Mutations in a minibinder against the thioesterase PaaI

The target is bacterial hydroxyphenylacetyl-CoA thioesterase PaaI.

Target sequence: MFAADEASQALGIKVLELKPGGALLEMTVSDTMVNGHGIAHGGFVFLLADTAFACACNYPGAVTVAASADITFVSPARIGEVLTARAVERHRYGRSGIYDVTVTCGERLVAEFRGNSRTLR

Starting binder sequence: SAQAEALLKLIQIFFSVKIEAVLYILKNTGGDMALTISMMQFATRAQLRIFEELLDEGPNIVDPKGLAEFGRKFRKRLLSAVKKELAAQ

Backbone model:
């Protein structure tokens, strides 16, 4: 689904691993993503994490969408850096799910993201 | 089911619309990180609300024309909500 999506490919988002309740994505910070100091706008980091979340919460036979999301930025991402987003399911209960996404550059923590999902009927 | 498959196709279209909304937010918040995050959180909540409202209208999304109209309505309503909310900031 998301690996073949034209919009995610235009941003250079790559899906490295995909399984029920989990996803690993990668994105290189390009010159179109940064301010005049070479620091990525937080919205692109959010989008990477949100994409990983969306991948992790999609199960066969069900349609699941984001209901809410929150992010905490820990360190800046700079032009040329390769960001990794790992999404993990924490809980699933009824039609709801809780997911954490950790965005890193190598060992450096860039952001923590929490997404809440809703499975549609 | 055929309806579940149609909804999965809509999710691919909606992801593209979400990227469009995110780019609009980034262009129009002037680098204000708190406003950017707040608007992205708003767009996420609005996405669910609009999707559920459109499903409640009983669209024929198994039909390709009905699917295209559902997608068009979603794009229009999400982008309008984002533009209106940002203008209110």
């Amino acid at each position: 689904m998301f690996a073949a999506d034209e919009a995610s490919q235009a941003l250079g988002i790559k899906v490295l691993e995909l399984k029920p309740g989990g996803a690993l994505l990668e994105m290189t910070v390009s010159d179109t993503m940064v301010n005049g100091h070479g620091i990525a706008h937080g919205g692109f980091v959010f989008l990477l994490a949100d994409t990983a979340f969306a991948c992790a919460c999609n199960y066969p036979g069900a349609v699941t969408v984001a209901a809410s999301a929150d992010i905490t930025f820990v360190s800046p991402a700079r032009i040329g850096e390769v960001l990794t987003a790992r999404a993990v399911e924490r809980h699933r209960y009824g039609r709801s799910g809780i997911y954490d996404v950790t965005v890193t550059c190598g060992e450096r923590l860039v952001a923590e993201f929490r997404g809440n999902s809703r499975t549609l009927r | 089911s055929a309806q579940a498959e149609a909804l999965l196709k809509l999710i691919q279209i909606f992801f593209s619309v979400k990227i469009e909304a995110v780019l609009y937010i980034l262009k129009n918040t002037g680098g204000d990180m708190a406003l950017t995050i707040s608007m992205m959180q708003f767009a996420t909540r609005a996405q669910l609300r609009i999707f559920e409202e459109l499903l409640d209208e009983g669209p024929n999304i198994v039909d390709p024309k009905g699917l295209a109209e559902f997608g068009r309505k979603f794009r229009k309503r999400l982008l309008s909500a984002v533009k209106k909310e940002l203008a209110a900031q």

All structures and outcomes here come from computation, and none reflects a measured affinity.

Round 1 makes T44→F in the binder's second helix, and the mutation is predicted to impair binding. The small threonine sits against A66 and S68 on a target strand. Phenylalanine keeps those neighbours and also reaches target F46, D50 and A69. The added contacts bring no benefit, perhaps because the ring crowds a spot where helix and strand lie close together.

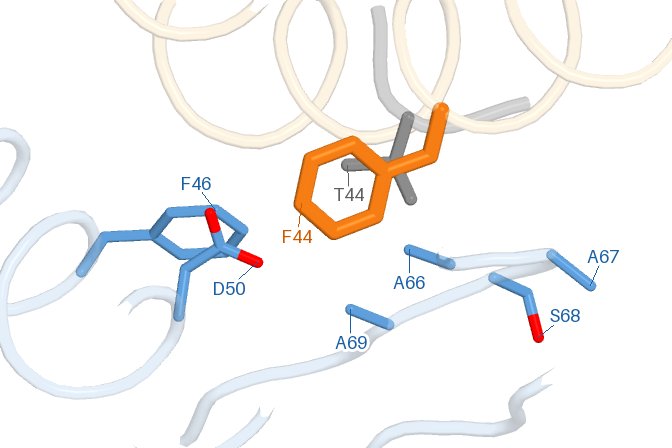
T44→F beside target F46, D50 and A66 to A69, with the old side chain in gray, the new one in orange and target residues in blue. Throughout, dashed lines are the polar contacts of just the one model drawn; some don't hold up in repeat predictions, and the text doesn't count them.

Round 2 tries I37→F, also in helix 2, and predicted binding is impaired. Isoleucine makes hydrophobic contact with target I71 and F73. The ring retains both and extends to target D70, where a nonpolar group may be a poor neighbour for the carboxylate.

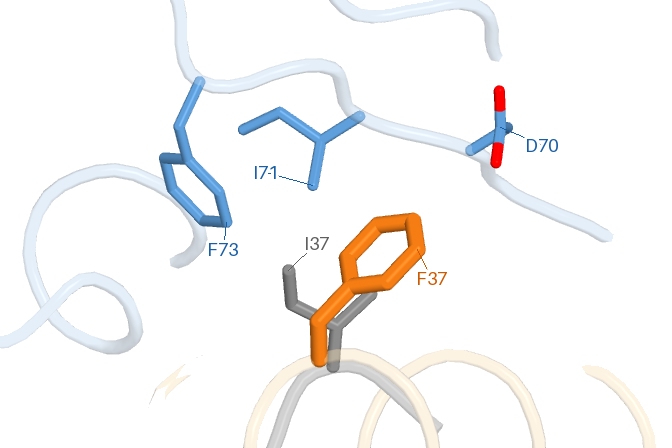
I37→F with target D70, I71 and F73.

In round 3, K18→H in helix 1 is expected to impair binding. Lysine forms a salt bridge with target D50, which the shorter, mostly neutral histidine replaces with a hydrogen bond. Binder Q47 also loses its hydrogen bond to the backbone of target A66. Giving up the charge pair is a likely cost.

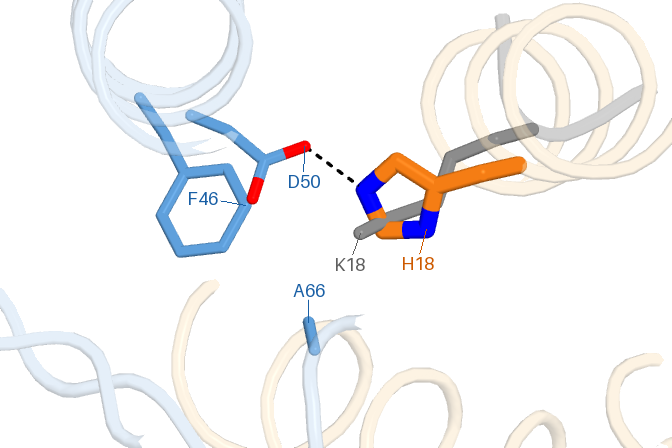
K18→H near target F46, D50 and A66.

Round 4 introduces L48→W in helix 2, with a large predicted impairment of binding. Leucine rests against target A67 and R118. The tryptophan variant cannot be placed reliably on the target, so its contacts are unknown, although the indole may simply be too big for this site.

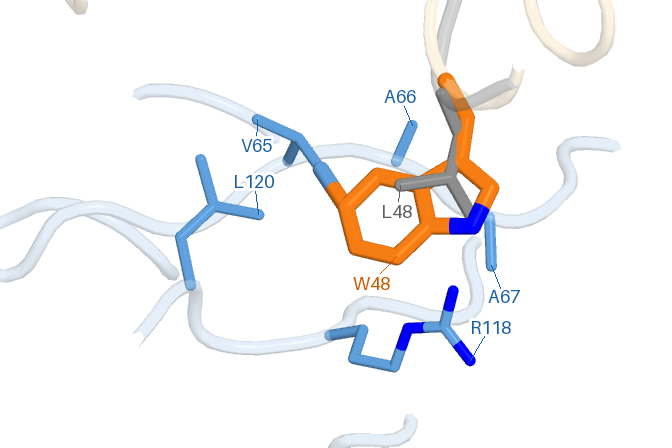
L48→W with target V65, A66, A67, R118 and L120.

Round 5 returns to position 37 with I37→W, which is predicted to impair binding. Tryptophan keeps target I71 and meets F46 and D70, but leaves F73. Binder M33 loses target F73 as well, and binder Q41 loses its hydrogen bonds to target D70 and the A69 backbone. Together with round 2, this suggests that aromatic bulk fits here less well than isoleucine. The starting design is still the parent sequence.

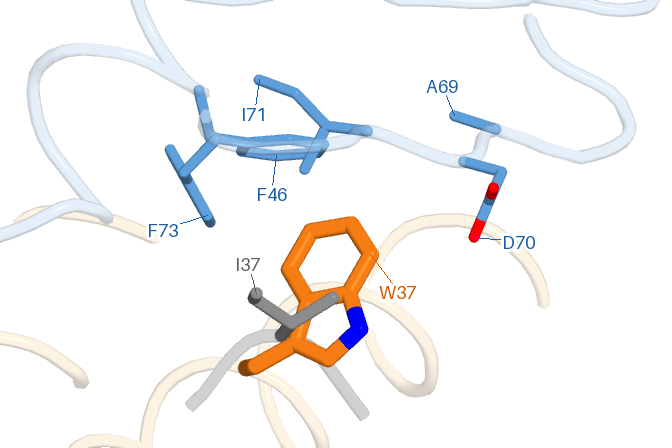
I37→W among target F46, A69, D70, I71 and F73.

Round 6 makes L26→I in helix 1, and the mutation is predicted to improve binding greatly. Both isomers lie against G43 and F44 on a target helix, and isoleucine also touches H41 in the adjoining loop. Branching nearer the backbone may suit the shallow surface around the glycine. Elsewhere, binder I19 loses target L47 and binder Q41 loses its bond to the target A69 backbone, so the contacts only partly explain so large a gain. I26 enters the parent sequence.

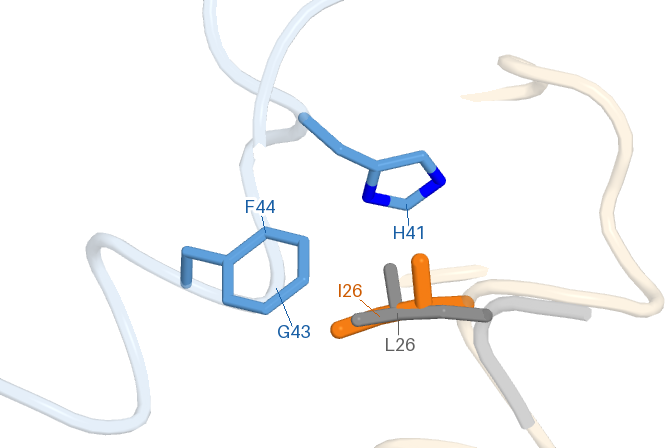
L26→I with target H41, G43 and F44.

In round 7, F51→P in helix 2 severely impairs predicted binding. Phenylalanine lies against target L120, whereas the proline variant has no dependable bound arrangement. Proline removes the ring and cannot donate a backbone hydrogen bond, so it probably disturbs both the contact and the helix.

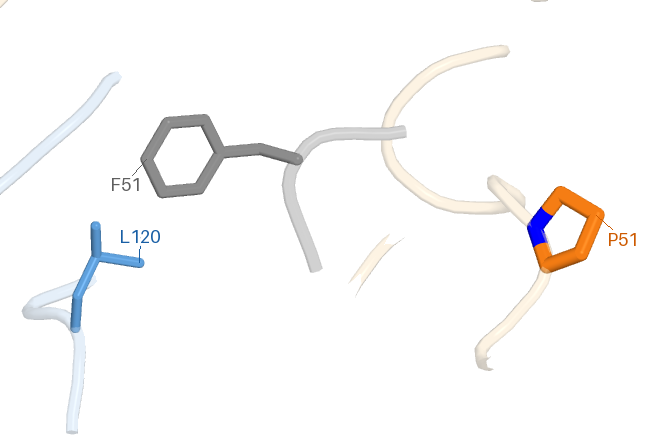
F51→P near target L120, with the variant laid onto the pose of the parent sequence.

Round 8 tries Q3→F near the start of helix 1, and it is computed to impair binding. Neither side chain stays in contact with the target, and binder I19 regains target L47. The contacts do not explain this outcome.

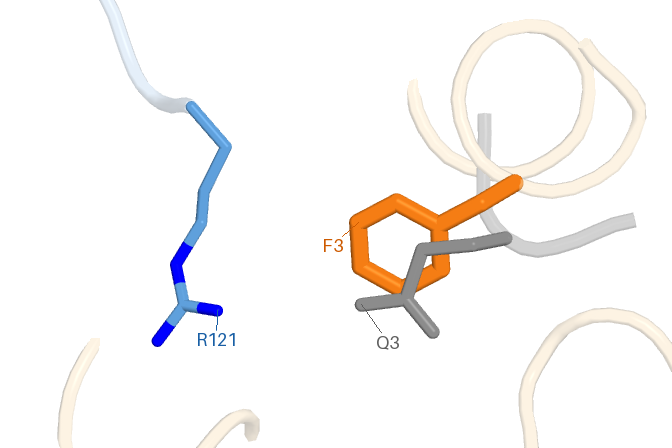
Q3→F shown with target R121.

Round 9 introduces L7→D in helix 1, which is predicted to improve binding. Aspartate keeps leucine's contact with target V63 and adds a salt bridge to target R121, the likely source of the gain. Binder E52 also comes against target L120, while binder Q47 loses its bond to the target A66 backbone. The parent sequence now carries D7 and I26.

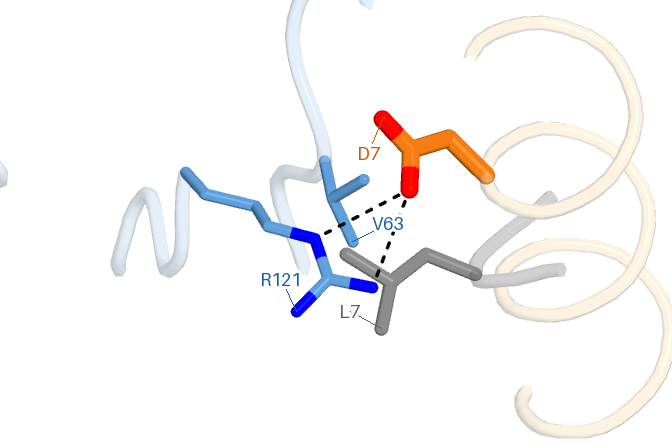
L7→D with target V63 and R121.

Round 10 changes the same position, D7→F, and is expected to impair binding greatly. The ring touches target V63 and R121 but cannot form the salt bridge. Binder E52 loses target L120, and binder I37 picks up target I71. With both leucine and phenylalanine ranking below aspartate, complementary charge appears to matter more here than hydrophobic surface.

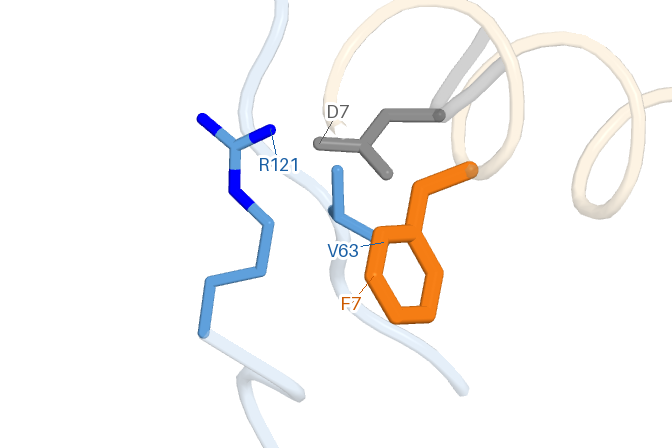
D7→F with target V63 and R121.

In round 11, E52→P in helix 2 impairs modelled binding. In the parent sequence, glutamate forms a salt bridge with target R118 and touches L120, and proline keeps only L120. The lost charge and a strained helix may outweigh gains elsewhere, where binder I11 meets target G61, binder M33 meets target G42 and binder Q41 bonds to the target A69 backbone.

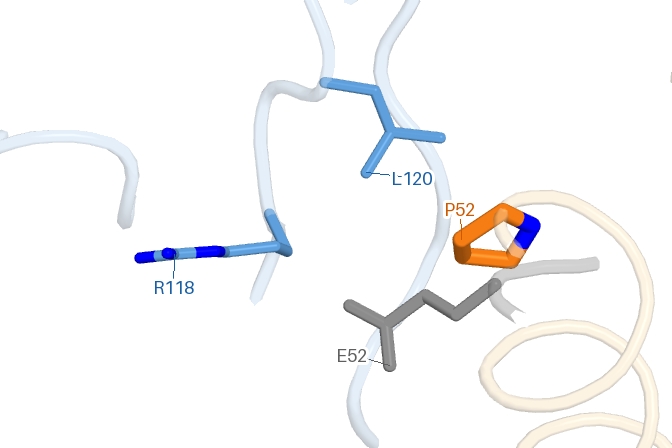
E52→P beside target R118 and L120.

Round 12 makes I26→H, and predicted binding is strongly impaired. In the current parent sequence, isoleucine lies against target H41, G43 and F44, and its backbone hydrogen-bonds to H41. Histidine still touches H41 and F44 but loses G43 and that bond, although binder I37 gains target I71. A flat, polar ring seems a poor match for this surface.

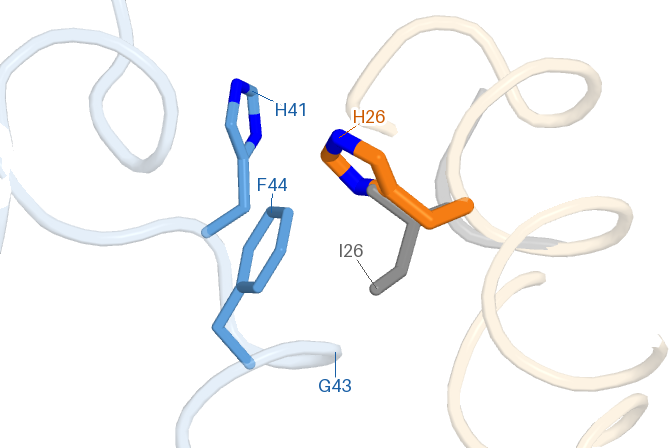
I26→H with target H41, G43 and F44.

Round 13 tries I26→Q, which is predicted to impair binding, though less than histidine does. Glutamine hydrogen-bonds to target H41 and the G43 backbone but gives up F44. Binder K18 and V22 gain contact with target F46, and V22 also with target G43. The polar bonds may partly compensate for losing isoleucine's nonpolar fit. Since leucine also ranks well below isoleucine, shape probably counts alongside hydrophobicity.

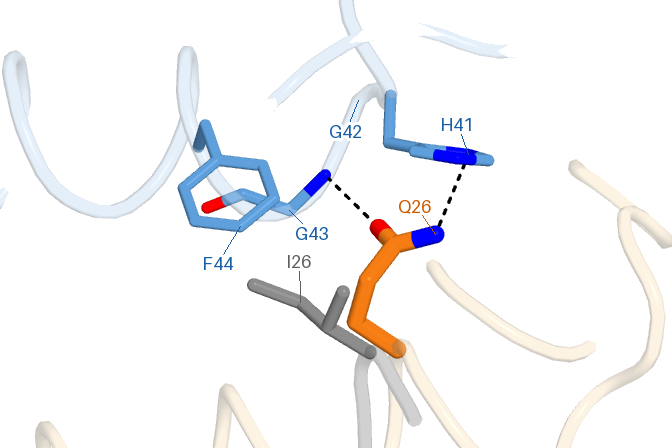
I26→Q with target H41, G42, G43 and F44.

In round 14, Q41→E in helix 2 leaves predicted binding essentially unchanged. Glutamine hydrogen-bonds to target D70, whereas glutamate only grazes A69, D70 and I71, as might be expected of one acid near another. Binder F14, V22 and R45 gain contacts with target A66, F46 and S68 respectively, and binder E52 loses its salt bridge to target R118. These shifts may cancel, or the hydrogen bond may contribute little. The parent sequence keeps Q41.

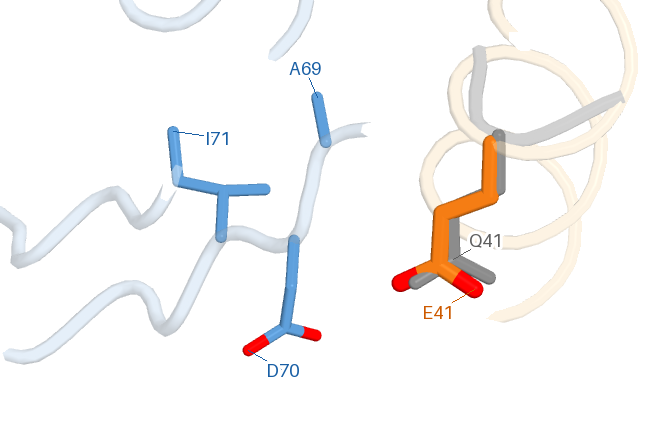
Q41→E beside target A69, D70 and I71.

Round 15 introduces E52→K, and a large impairment of binding is predicted. Lysine keeps target L120 but replaces the salt bridge to target R118 with a like charge. Binder I11, M33 and F51 gain target G61, G42 and V65 respectively, without rescuing the variant. Repulsion from the arginine could explain why lysine fares worse than uncharged proline.

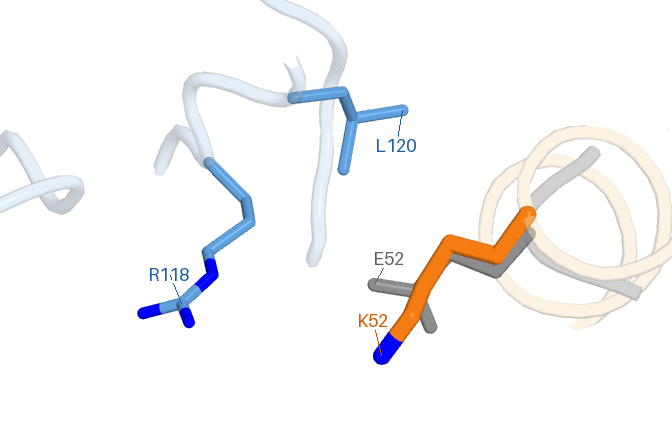
E52→K beside target R118 and L120.

Round 16 makes V22→F in helix 1, and the mutation is predicted to improve binding. Valine reaches only target L47, while phenylalanine spreads across F46, L47 and D50 on the target helix. Binder L23 gains target L11 and L47, and binder I37 gains target F46. The ring plausibly fills spare room and consolidates this hydrophobic patch. Binder E52 loses its salt bridge to target R118, which suggests, as in round 14, that the bridge itself is dispensable. F22 is carried forward.

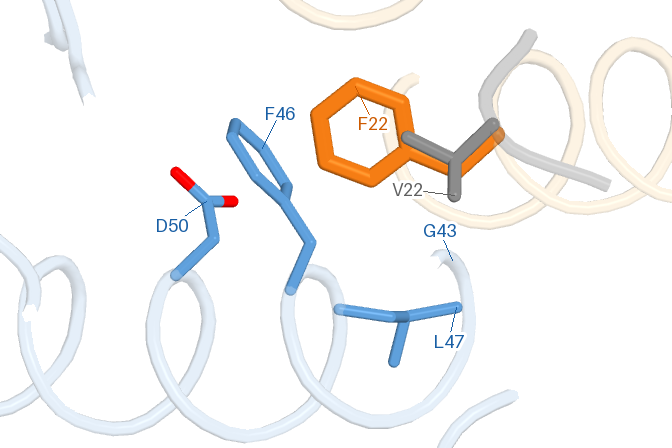
V22→F with target G43, F46, L47 and D50.

The best design overall combines L7→D, V22→F and L26→I. Its interface is modelled with confidence, and it is predicted to bind far better than the starting design.

Final binder sequence: SAQAEADLKLIQIFFSVKIEAFLYIIKNTGGDMALTISMMQFATRAQLRIFEELLDEGPNIVDPKGLAEFGRKFRKRLLSAVKKELAAQ

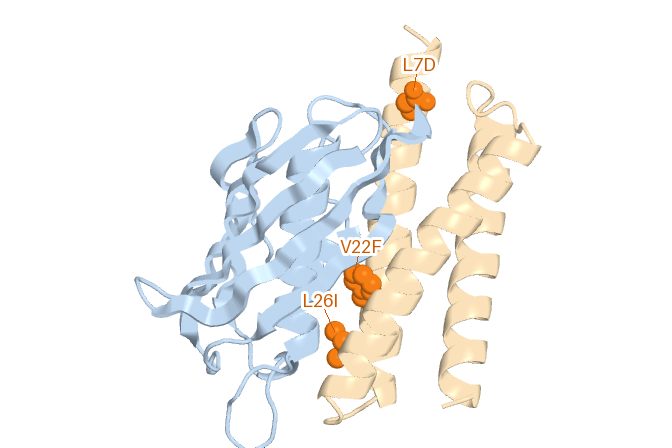
The whole final complex, with the target in pale blue, the binder in pale orange and the side chains that differ from the start as orange spheres.

The predictions favor a binder that covers the target's G43, F44, F46 and L47 with well-fitted nonpolar side chains. That means isoleucine at binder position 26 and phenylalanine at 22, supported by L23 and M40. Along the target strands, they favor keeping binder I37 against target I71 and F73, the small T44 against target A66 and S68, and L48 and F51 around target L120.

Around this hydrophobic centre, they favor complementary charges: binder K18 for target D50, binder D7 for target R121, and glutamate over lysine at binder position 52, near target R118. Binder position 41 tolerates either glutamine or glutamate.

They disfavor aromatic bulk at binder positions 37, 44 and 48, phenylalanine at 3 and 7, histidine at 18, histidine or glutamine at 26, and proline at 51 or 52. A larger side chain helps predicted binding only at position 22, where there appears to be room for it.